# Designing a minibinder against a DUF6933 protein

The target is a DUF6933 domain-containing protein from Flavobacteriaceae, and the sequence shown may be just one domain of it.

Target sequence: MIKTNIFTTRKLEKTTNEFISSEVSIENEFLGNWTATLFYVSNKKCWLIINKLTKYLVIIPNVKKSDLKNISTIFKKTLYFQLNNDGIKTDYTLVDKIIGEINLCETNNDGSTSGSLNNCLFQMDDWKKDYGTYDNMPFRDLNNKLNSSPNKMLNWKYPKEKMDEMIKAYAQHRI

The binder is a helical miniprotein of 75 residues.

Starting design: MSDEERIEELLEEIKEFGKEVDEEDKGEVQNAINLLKQALKKGEFSEEVVEVLRDEVEEIIAKARTRREVRRRRR

This is the structural model for those sequences.
């Protein structure tokens, strides 16, 4: 069975403790691992999730405790829609095959990934001021803006460009 | 009703909704239209795909209605 690790920051781990796996799965062969952190908009819990390999970001707005049992499906749906919104043509079945089931993991010590997430959170804080309330936040568009910023770790390519490369490579090699 | 017919109904629903949607919602409406058309073109139907696409259409409509309600109260 295909699995994908999502490591949590300390902030997110505290709110998801019952769903943290006791072990880390074998790293996903194609996209590798992700890291998720928590942020708030209008007292609603939101997740910001980054892929280590591509620096591609996914925002899941308004994650309730009742959603956590379905987090694998919620993540895959959100990723599917975000990919297509960002111009990365794919179908849900392909996303489902790449990601499989989510394995939530306790905090790891990945300073580079944590730094990338923190930079995005500073930008999110500024946008929260601009839009004011959760209902006015265009999360999918803001997520696109984060994925459309040049990244030094990618030789100044955009995260969406690197993710597009990976999605196309997967589609070409599947039988 | 077949999964293909269900996707066609969702496409018609979101297209009709999109005729009078606010600027802030146009991007998500167009993305949903594109995804529904892609599903029809590729013939990739299943109950899971229908459910995923239906949930998105419902979410777009619900968010747009909430935004309009909030703005009307501040008038």
């Amino acid at each position: 069975m295909i699995k994908t690790n999502i490591f949590t920051t300390r902030k997110l781990e505290k709110t998801t403790n019952e769903f943290i796996s006791s072990e880390v799965s074998i790293e996903n062969e194609f996209l590798g691992n992700w890291t998720a952190t928590l942020f708030y908009v209008s007292n609603k819990k939101c997740w910001l999730i980054i892929n280590k390999l591509t620096k591609y970001l996914v925002i899941i707005p308004n994650v309730k405790k009742s959603d956590l049992k379905n987090i694998s499906t919620i993540f895959k749906k959100t990723l599917y829609f975000q990919l297509n919104n960002d111009g990365i043509k794919t179908d849900y079945t392909l996303v489902d095959k790449i990601i499989g089931e989510i394995n939530l993991c306790e905090t790891n010590n990945d300073g580079s990934t944590s730094g990338s997430l923190n930079n995005c959170l500073f930008q999110m804080d500024d946008w929260k001021k601009d839009y004011g309330t959760y209902d006015n936040m265009p999360f999918r568009d803001l997520n696109n803006k984060l994925n459309s910023s040049p990244n030094k770790m990618l030789n100044w390519k955009y995260p969406k460009e690197k993710m597009d490369e990976m999605i196309k490579a997967y589609a070409q090699h599947r039988i | 009703m077949s999964d293909e017919e269900r996707i066609e109904e969702l496409l018609e629903e979101i297209k009709e909704f999109g005729k009078e949607v606010d600027e802030e919602d146009k991007g998500e409406v167009q993305n949903a239209i594109n995804l529904l058309k892609q599903a029809l073109k590729k013939g990739e139907f299943s109950e899971e795909v229908v459910e995923v696409l239906r949930d998105e259409v419902e979410e777009i409509i619900a968010k747009a209605r909430t935004r309009r309600e909030v703005r009307r109260r501040r008038r």

The target's site includes the aromatic Tyr80, Phe81 and Tyr92, the polar Lys77, Asn84 and Asn85, and a loop bearing Lys89, Thr90 and Asp91. A second stretch contributes Asp135, Asn136, Met137, Pro138 and Arg140.

Every structure and outcome here is computed, and none comes from a binding measurement. Each step makes substitutions in the binder and is compared with the working design, the best one so far.

## Helix 2 and the target's loop

Q: What happens with Q38R, in the binder's helix 2?

A: The variant is predicted to bind more tightly. Gln38 only grazes the target's Asn84, Lys89 and Thr90. Arg38 hydrogen-bonds to Asn84 and the Thr90 backbone and lies against Lys89. Its greater length and many hydrogen-bond donors probably let it engage groups that glutamine can scarcely reach. Q38R enters the working design.

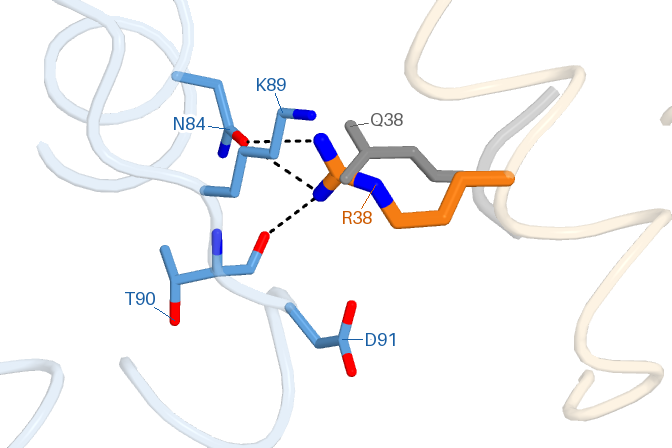
Q38R with the target's Asn84, Lys89, Thr90 and Asp91; the old side chain is gray, the new one orange and target residues blue. Here and below, any dashes link polar atoms that lie close in one sampled model; a bond that most other predictions lack is treated as absent in the text.

## Helix 3 and the aromatic patch

Q: How does V52E/E56M, a turn apart in helix 3, fare?

A: It ranks far lower. Val52 sits against the target's Lys77, Tyr80, Phe81 and Tyr92, while Glu56 touches Phe81 and forms a salt bridge with Arg140. The variant has no reliably modelled binding position. It puts a charge among aromatic rings and removes an ion pair, and either could be responsible.

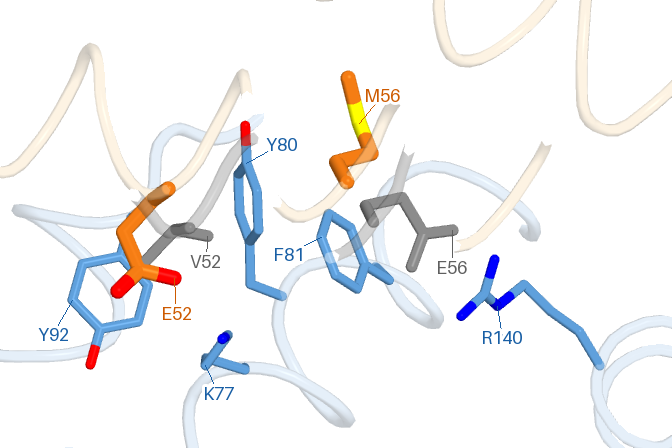
V52E/E56M with the target's Lys77, Tyr80, Phe81, Tyr92 and Arg140.

Q: What does E56P do in the same helix?

A: It is predicted to be strongly deleterious. Pro56 still touches the target's Phe81 but cannot pair with Arg140. The binder's Arg38 also loses both hydrogen bonds, and Val52 loses contact with Phe81. Proline lacks a backbone NH, so a distorted helix may add to the cost of the missing charge.

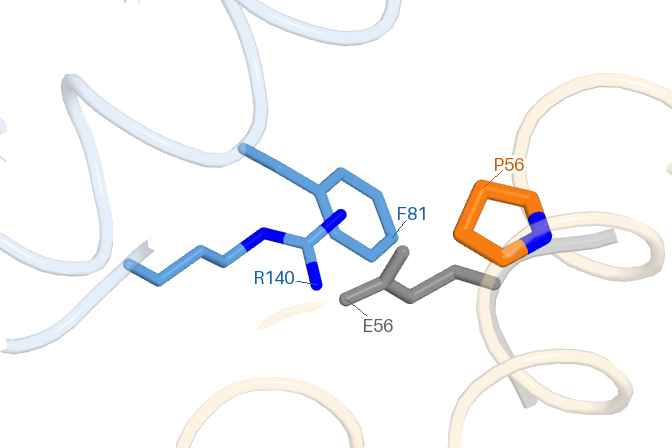
E56P with the target's Phe81 and Arg140.

Q: What follows from V52M/L53S, at adjacent positions in helix 3?

A: This pair ranks much lower. In the working design, the binder's Leu53 joins Val52 against the target's Phe81, but the variant settles into no trustworthy complex. Serine gives up hydrophobic surface, and the longer methionine may fit poorly. The step cannot separate these possibilities.

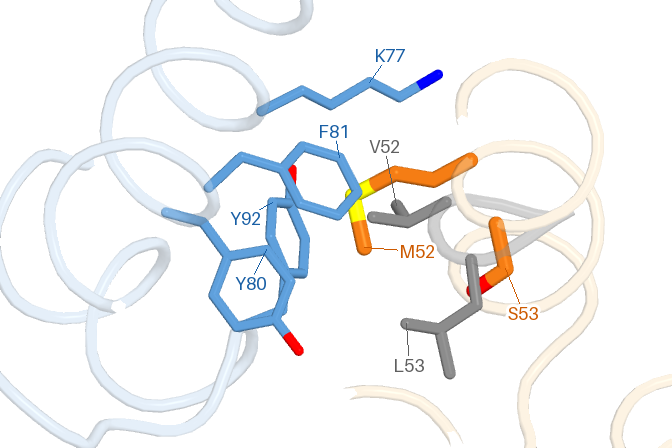
V52M/L53S with the target's Lys77, Tyr80, Phe81 and Tyr92.

Q: How does E56Q, an amide in place of an acid, compare?

A: The design is predicted to bind more weakly. Gln56 keeps the contact with the target's Phe81, but the salt bridge to Arg140 goes, and the binder's Leu53 slips off Phe81. Glutamine has nearly the shape of glutamate and suits a helix, so the negative charge appears to be what matters. The working design keeps Glu56.

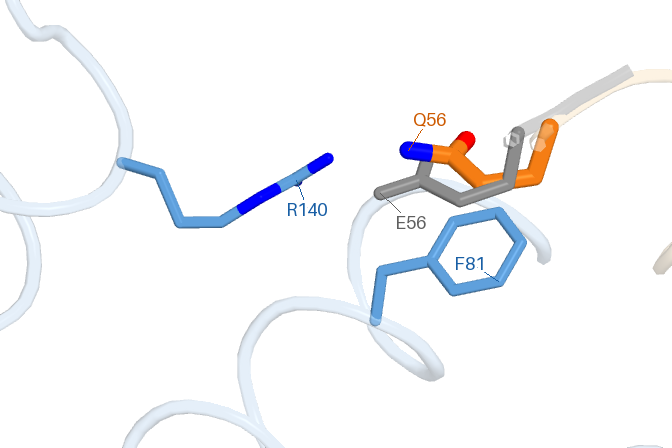
E56Q with the target's Phe81 and Arg140.

## Around the aromatic patch

Q: What comes of E13I/T66K, in helices 1 and 3?

A: Together they are predicted to be beneficial. Position 13 has no lasting contact with the target as either residue. Thr66 only brushes the target's Asp135, whereas Lys66 rests against it. A long, positive side chain suits an acidic neighbour, although no salt bridge is modelled. That contact is a plausible explanation, but neither substitution is tested alone. Both are carried forward.

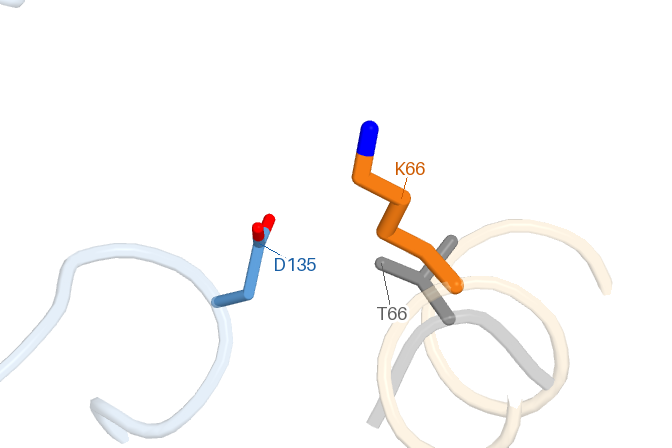
T66K with the target's Asp135.

Q: What is the effect of K42Y/L53P, in helices 2 and 3?

A: The prediction is that it is very harmful. Lys42 forms a salt bridge with the target's Asp91, and Leu53 lies against Phe81. The variant cannot be placed on the target with confidence. Tyrosine removes the positive charge and proline may break helix 3, so there are two likely causes.

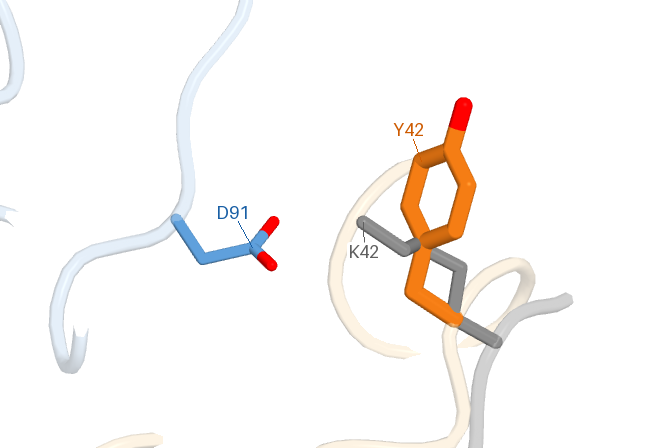
K42Y, overlaid on the earlier design's pose, with the target's Asp91.

Q: Where does I7V/V52L, in helices 1 and 3, rank?

A: It ranks about level with the working design. Position 7 makes no regular target contact before or after. Leu52 meets the same target residues as valine: Lys77, Tyr80, Phe81 and Tyr92. Elsewhere, the binder's Glu44 stops touching Asp91 and Leu53 stops touching Phe81. The patch seems to accept leucine, but this pair is not kept.

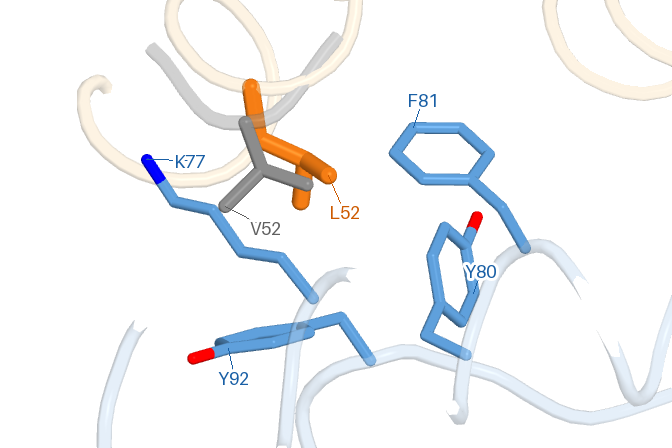
V52L with the target's Lys77, Tyr80, Phe81 and Tyr92.

Q: And V49L/V52L, both in helix 3?

A: This combination ranks higher and becomes the working design. Leu52 again covers the aromatic patch, while Leu49 lacks even the faint contact that Val49 has with the target's Thr93. The binder's Glu24 now reaches Pro138. Its Glu48 moves away from the like-charged Asp96 and Glu44 no longer presses on Asp91, though Asp55 loses a salt bridge with Lys77.

The binder may be seated a little differently, with less repulsion between acids. Comparison with the previous step suggests a role for Leu49, but that step also changes position 7, so the credit stays with the pair.

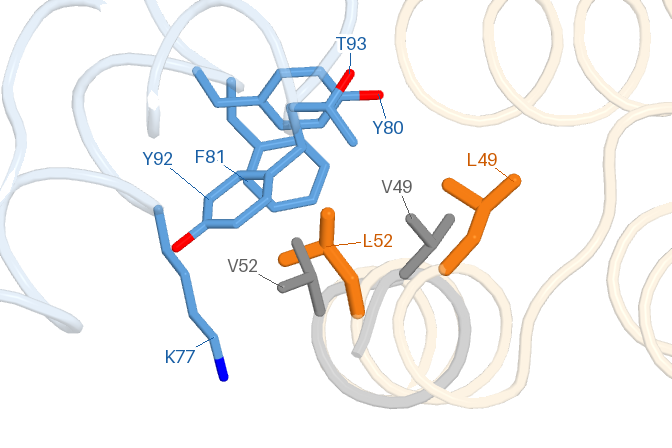
V49L/V52L with the target's Lys77, Tyr80, Phe81, Tyr92 and Thr93.

## Charged positions at the margins

Q: What does E59D/K63E, further along helix 3, do?

A: It is predicted to bind far more weakly. Neither original residue contacts the target consistently. Nor does Asp59, and Glu63 only skims the target's Asp135.

The larger changes lie elsewhere. The binder loses the Glu24 contact with Pro138, the Glu28 salt bridge with Arg140 and the Asn31 hydrogen bond to the Phe81 backbone. It gains an Asn31 hydrogen bond to Asn85, and its Arg67 and Val70 meet Pro138 and Asn136. This suggests a shifted pose, without showing which substitution causes it.

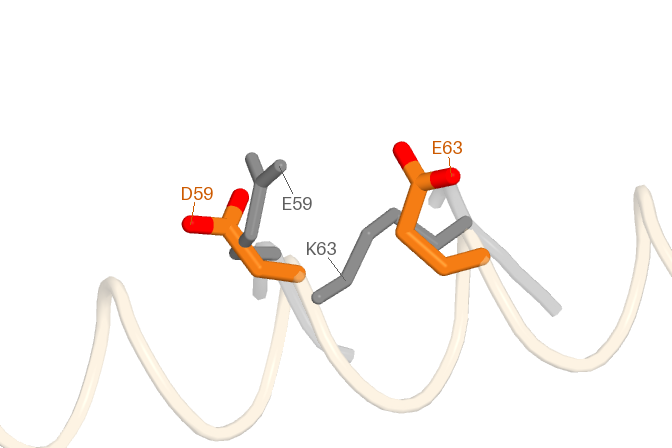
E59D/K63E, with no target residue near enough to draw.

Q: How about K63E/R75Q, in helix 3 and at the binder's C-terminus?

A: This variant also ranks far lower. Position 75 has no persistent target contact either way, and Glu63 again grazes the target's Asp135. The same new contacts appear, while the binder's Glu24 and Glu28 let go of Pro138 and Arg140. Suspicion falls on K63E, which both variants share.

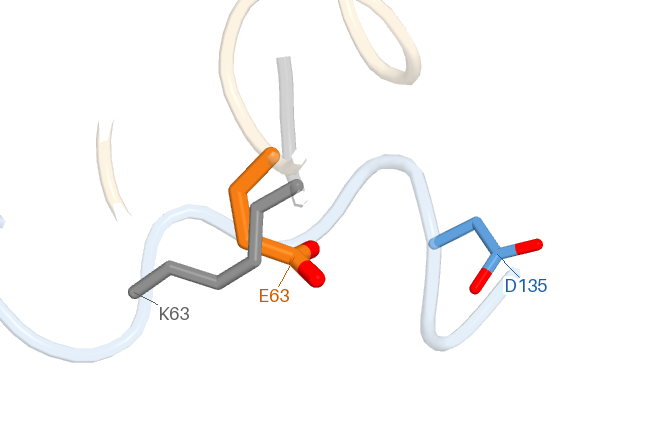
K63E with the target's Asp135.

Q: What happens with K41E/K42E, in helix 2?

A: These charge reversals are predicted to be highly deleterious, and no dependable complex emerges. Lys41 has no regular partner on the target, but Lys42 pairs with Asp91. Glutamate would turn that attraction into repulsion, with the binder's Glu44 already nearby. This is the likelier cause, though position 41 may contribute.

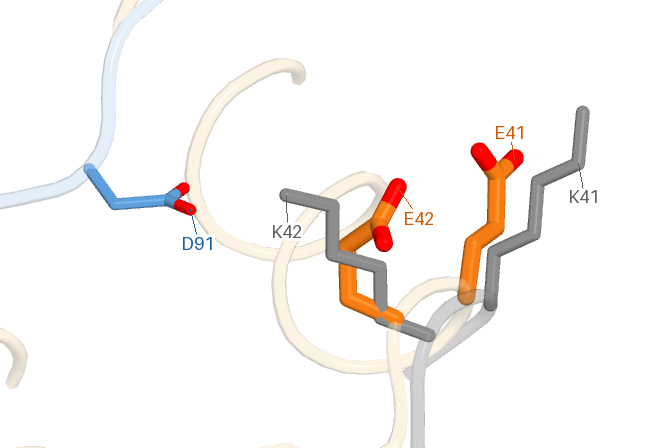
K41E/K42E, overlaid on the earlier design's pose, with the target's Asp91.

Q: How does K63E/R68K, both in helix 3, fare?

A: It ranks well below the working design, by a large margin. Neither position holds a target contact before or after. Once more the binder's Glu24 leaves Pro138, Glu28 loses its salt bridge with Arg140, and Asn31 trades the Phe81 backbone for Asn85. R68K preserves charge, which again points toward K63E.

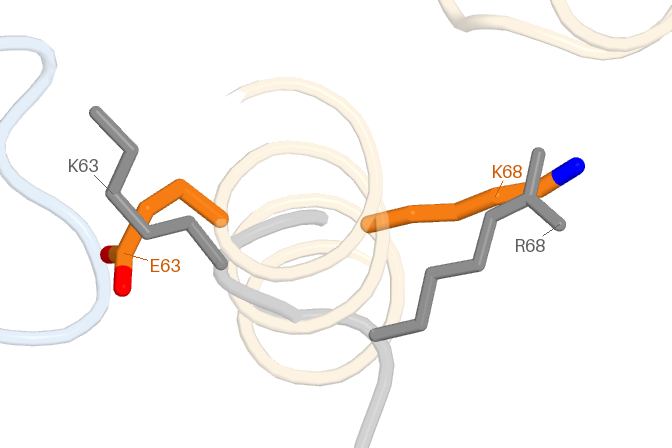
K63E/R68K, with no target residue near enough to draw.

Q: What does K63E do alone?

A: By itself it is predicted to be very harmful. Glu63 makes no lasting target contact, yet the binder again loses its Glu24 and Glu28 contacts with Pro138 and Arg140. New ones, from its Asn31 to Asn85, Val70 to Asn136 and Arg74 to the Tyr131 backbone, do not compensate.

K63E is therefore enough to account for the losses in the pairs containing it. Direct contacts do not explain why. Longer-range repulsion from the target's Asp135, or a disturbed charge balance within the binder, might shift the pose.

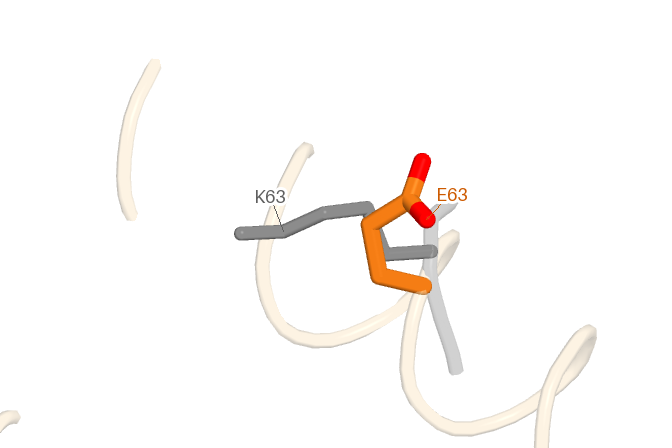
K63E alone, with no target residue near enough to draw.

Q: And E59D alone?

A: It is predicted to be neutral. Neither acid has a steady partner on the target, and the charge is unchanged. This supports K63E as the cause of the drop with E59D/K63E. The working design retains Glu59.

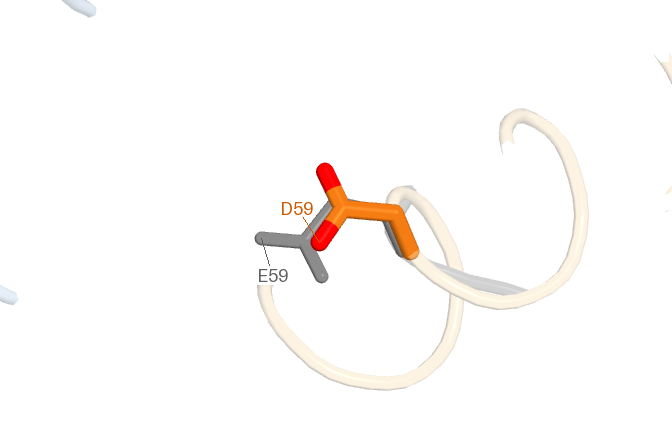
E59D, with no target residue near enough to draw.

Q: What is the result of E44P, in the loop between helices 2 and 3?

A: It ranks far lower. Glu44 lies near the target's like-charged Asp91, so removing the acid might seem helpful, yet the variant finds no convincing binding position. The contacts do not explain this. Proline may restrict the loop that positions the two binding helices, so the step says little about the charge itself.

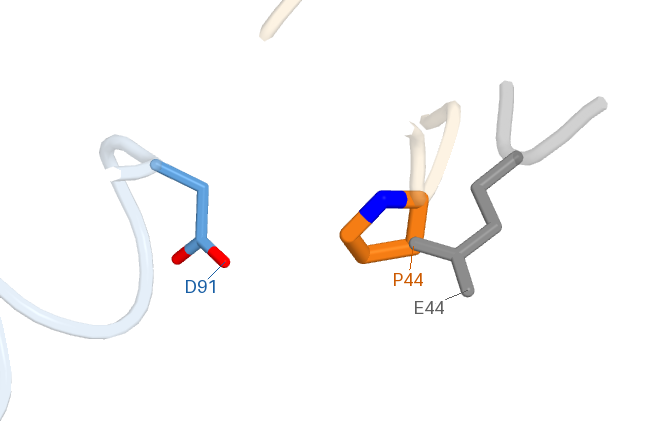
E44P with the target's Asp91.

## What this target wants from a binder

The best design carries E13I/Q38R/V49L/V52L/T66K. It ranks far above the starting design, and its interface is predicted with confidence.

Final design: MSDEERIEELLEIIKEFGKEVDEEDKGEVQNAINLLKRALKKGEFSEELVELLRDEVEEIIAKARKRREVRRRRR

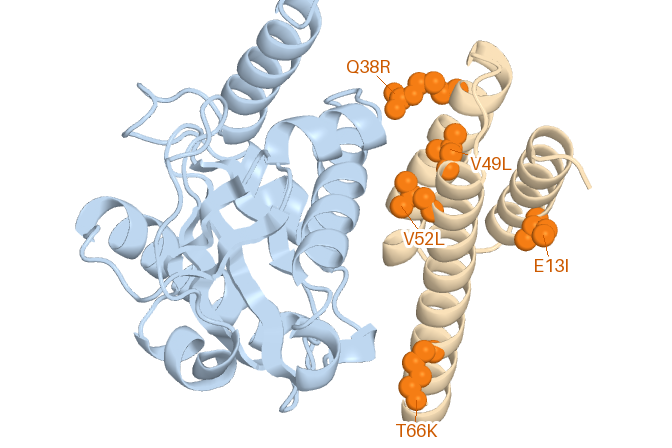
The whole final complex, with the target pale blue, the binder pale orange and side chains that differ from the start as orange spheres.

The predictions favor a hydrophobic centre, with the binder's Leu35, Leu52 and Leu53 against the target's Phe81 and its neighbours. Valine or leucine serves at position 52, with leucine favored in company with Leu49.

Around that centre they favor complementary polar groups. The binder's Arg38 reaches Asn84 and the Thr90 backbone, Lys42 pairs with Asp91, and Glu56 and Glu28 pair with Arg140. Asn31 hydrogen-bonds to the Phe81 backbone. At the far end of helix 3, Lys66 and Val70 rest on Asp135, while Arg67 and Arg71 hydrogen-bond to the Met137 backbone and Asn136. Of these, only positions 38 and 56 are tested singly.

The predictions argue against removing the charge at binder position 56, placing glutamate at 63, or putting proline at 44 or 56. On the weaker evidence of paired substitutions, they also disfavor glutamate or methionine at 52, serine or proline at 53, and loss of the lysine at 42.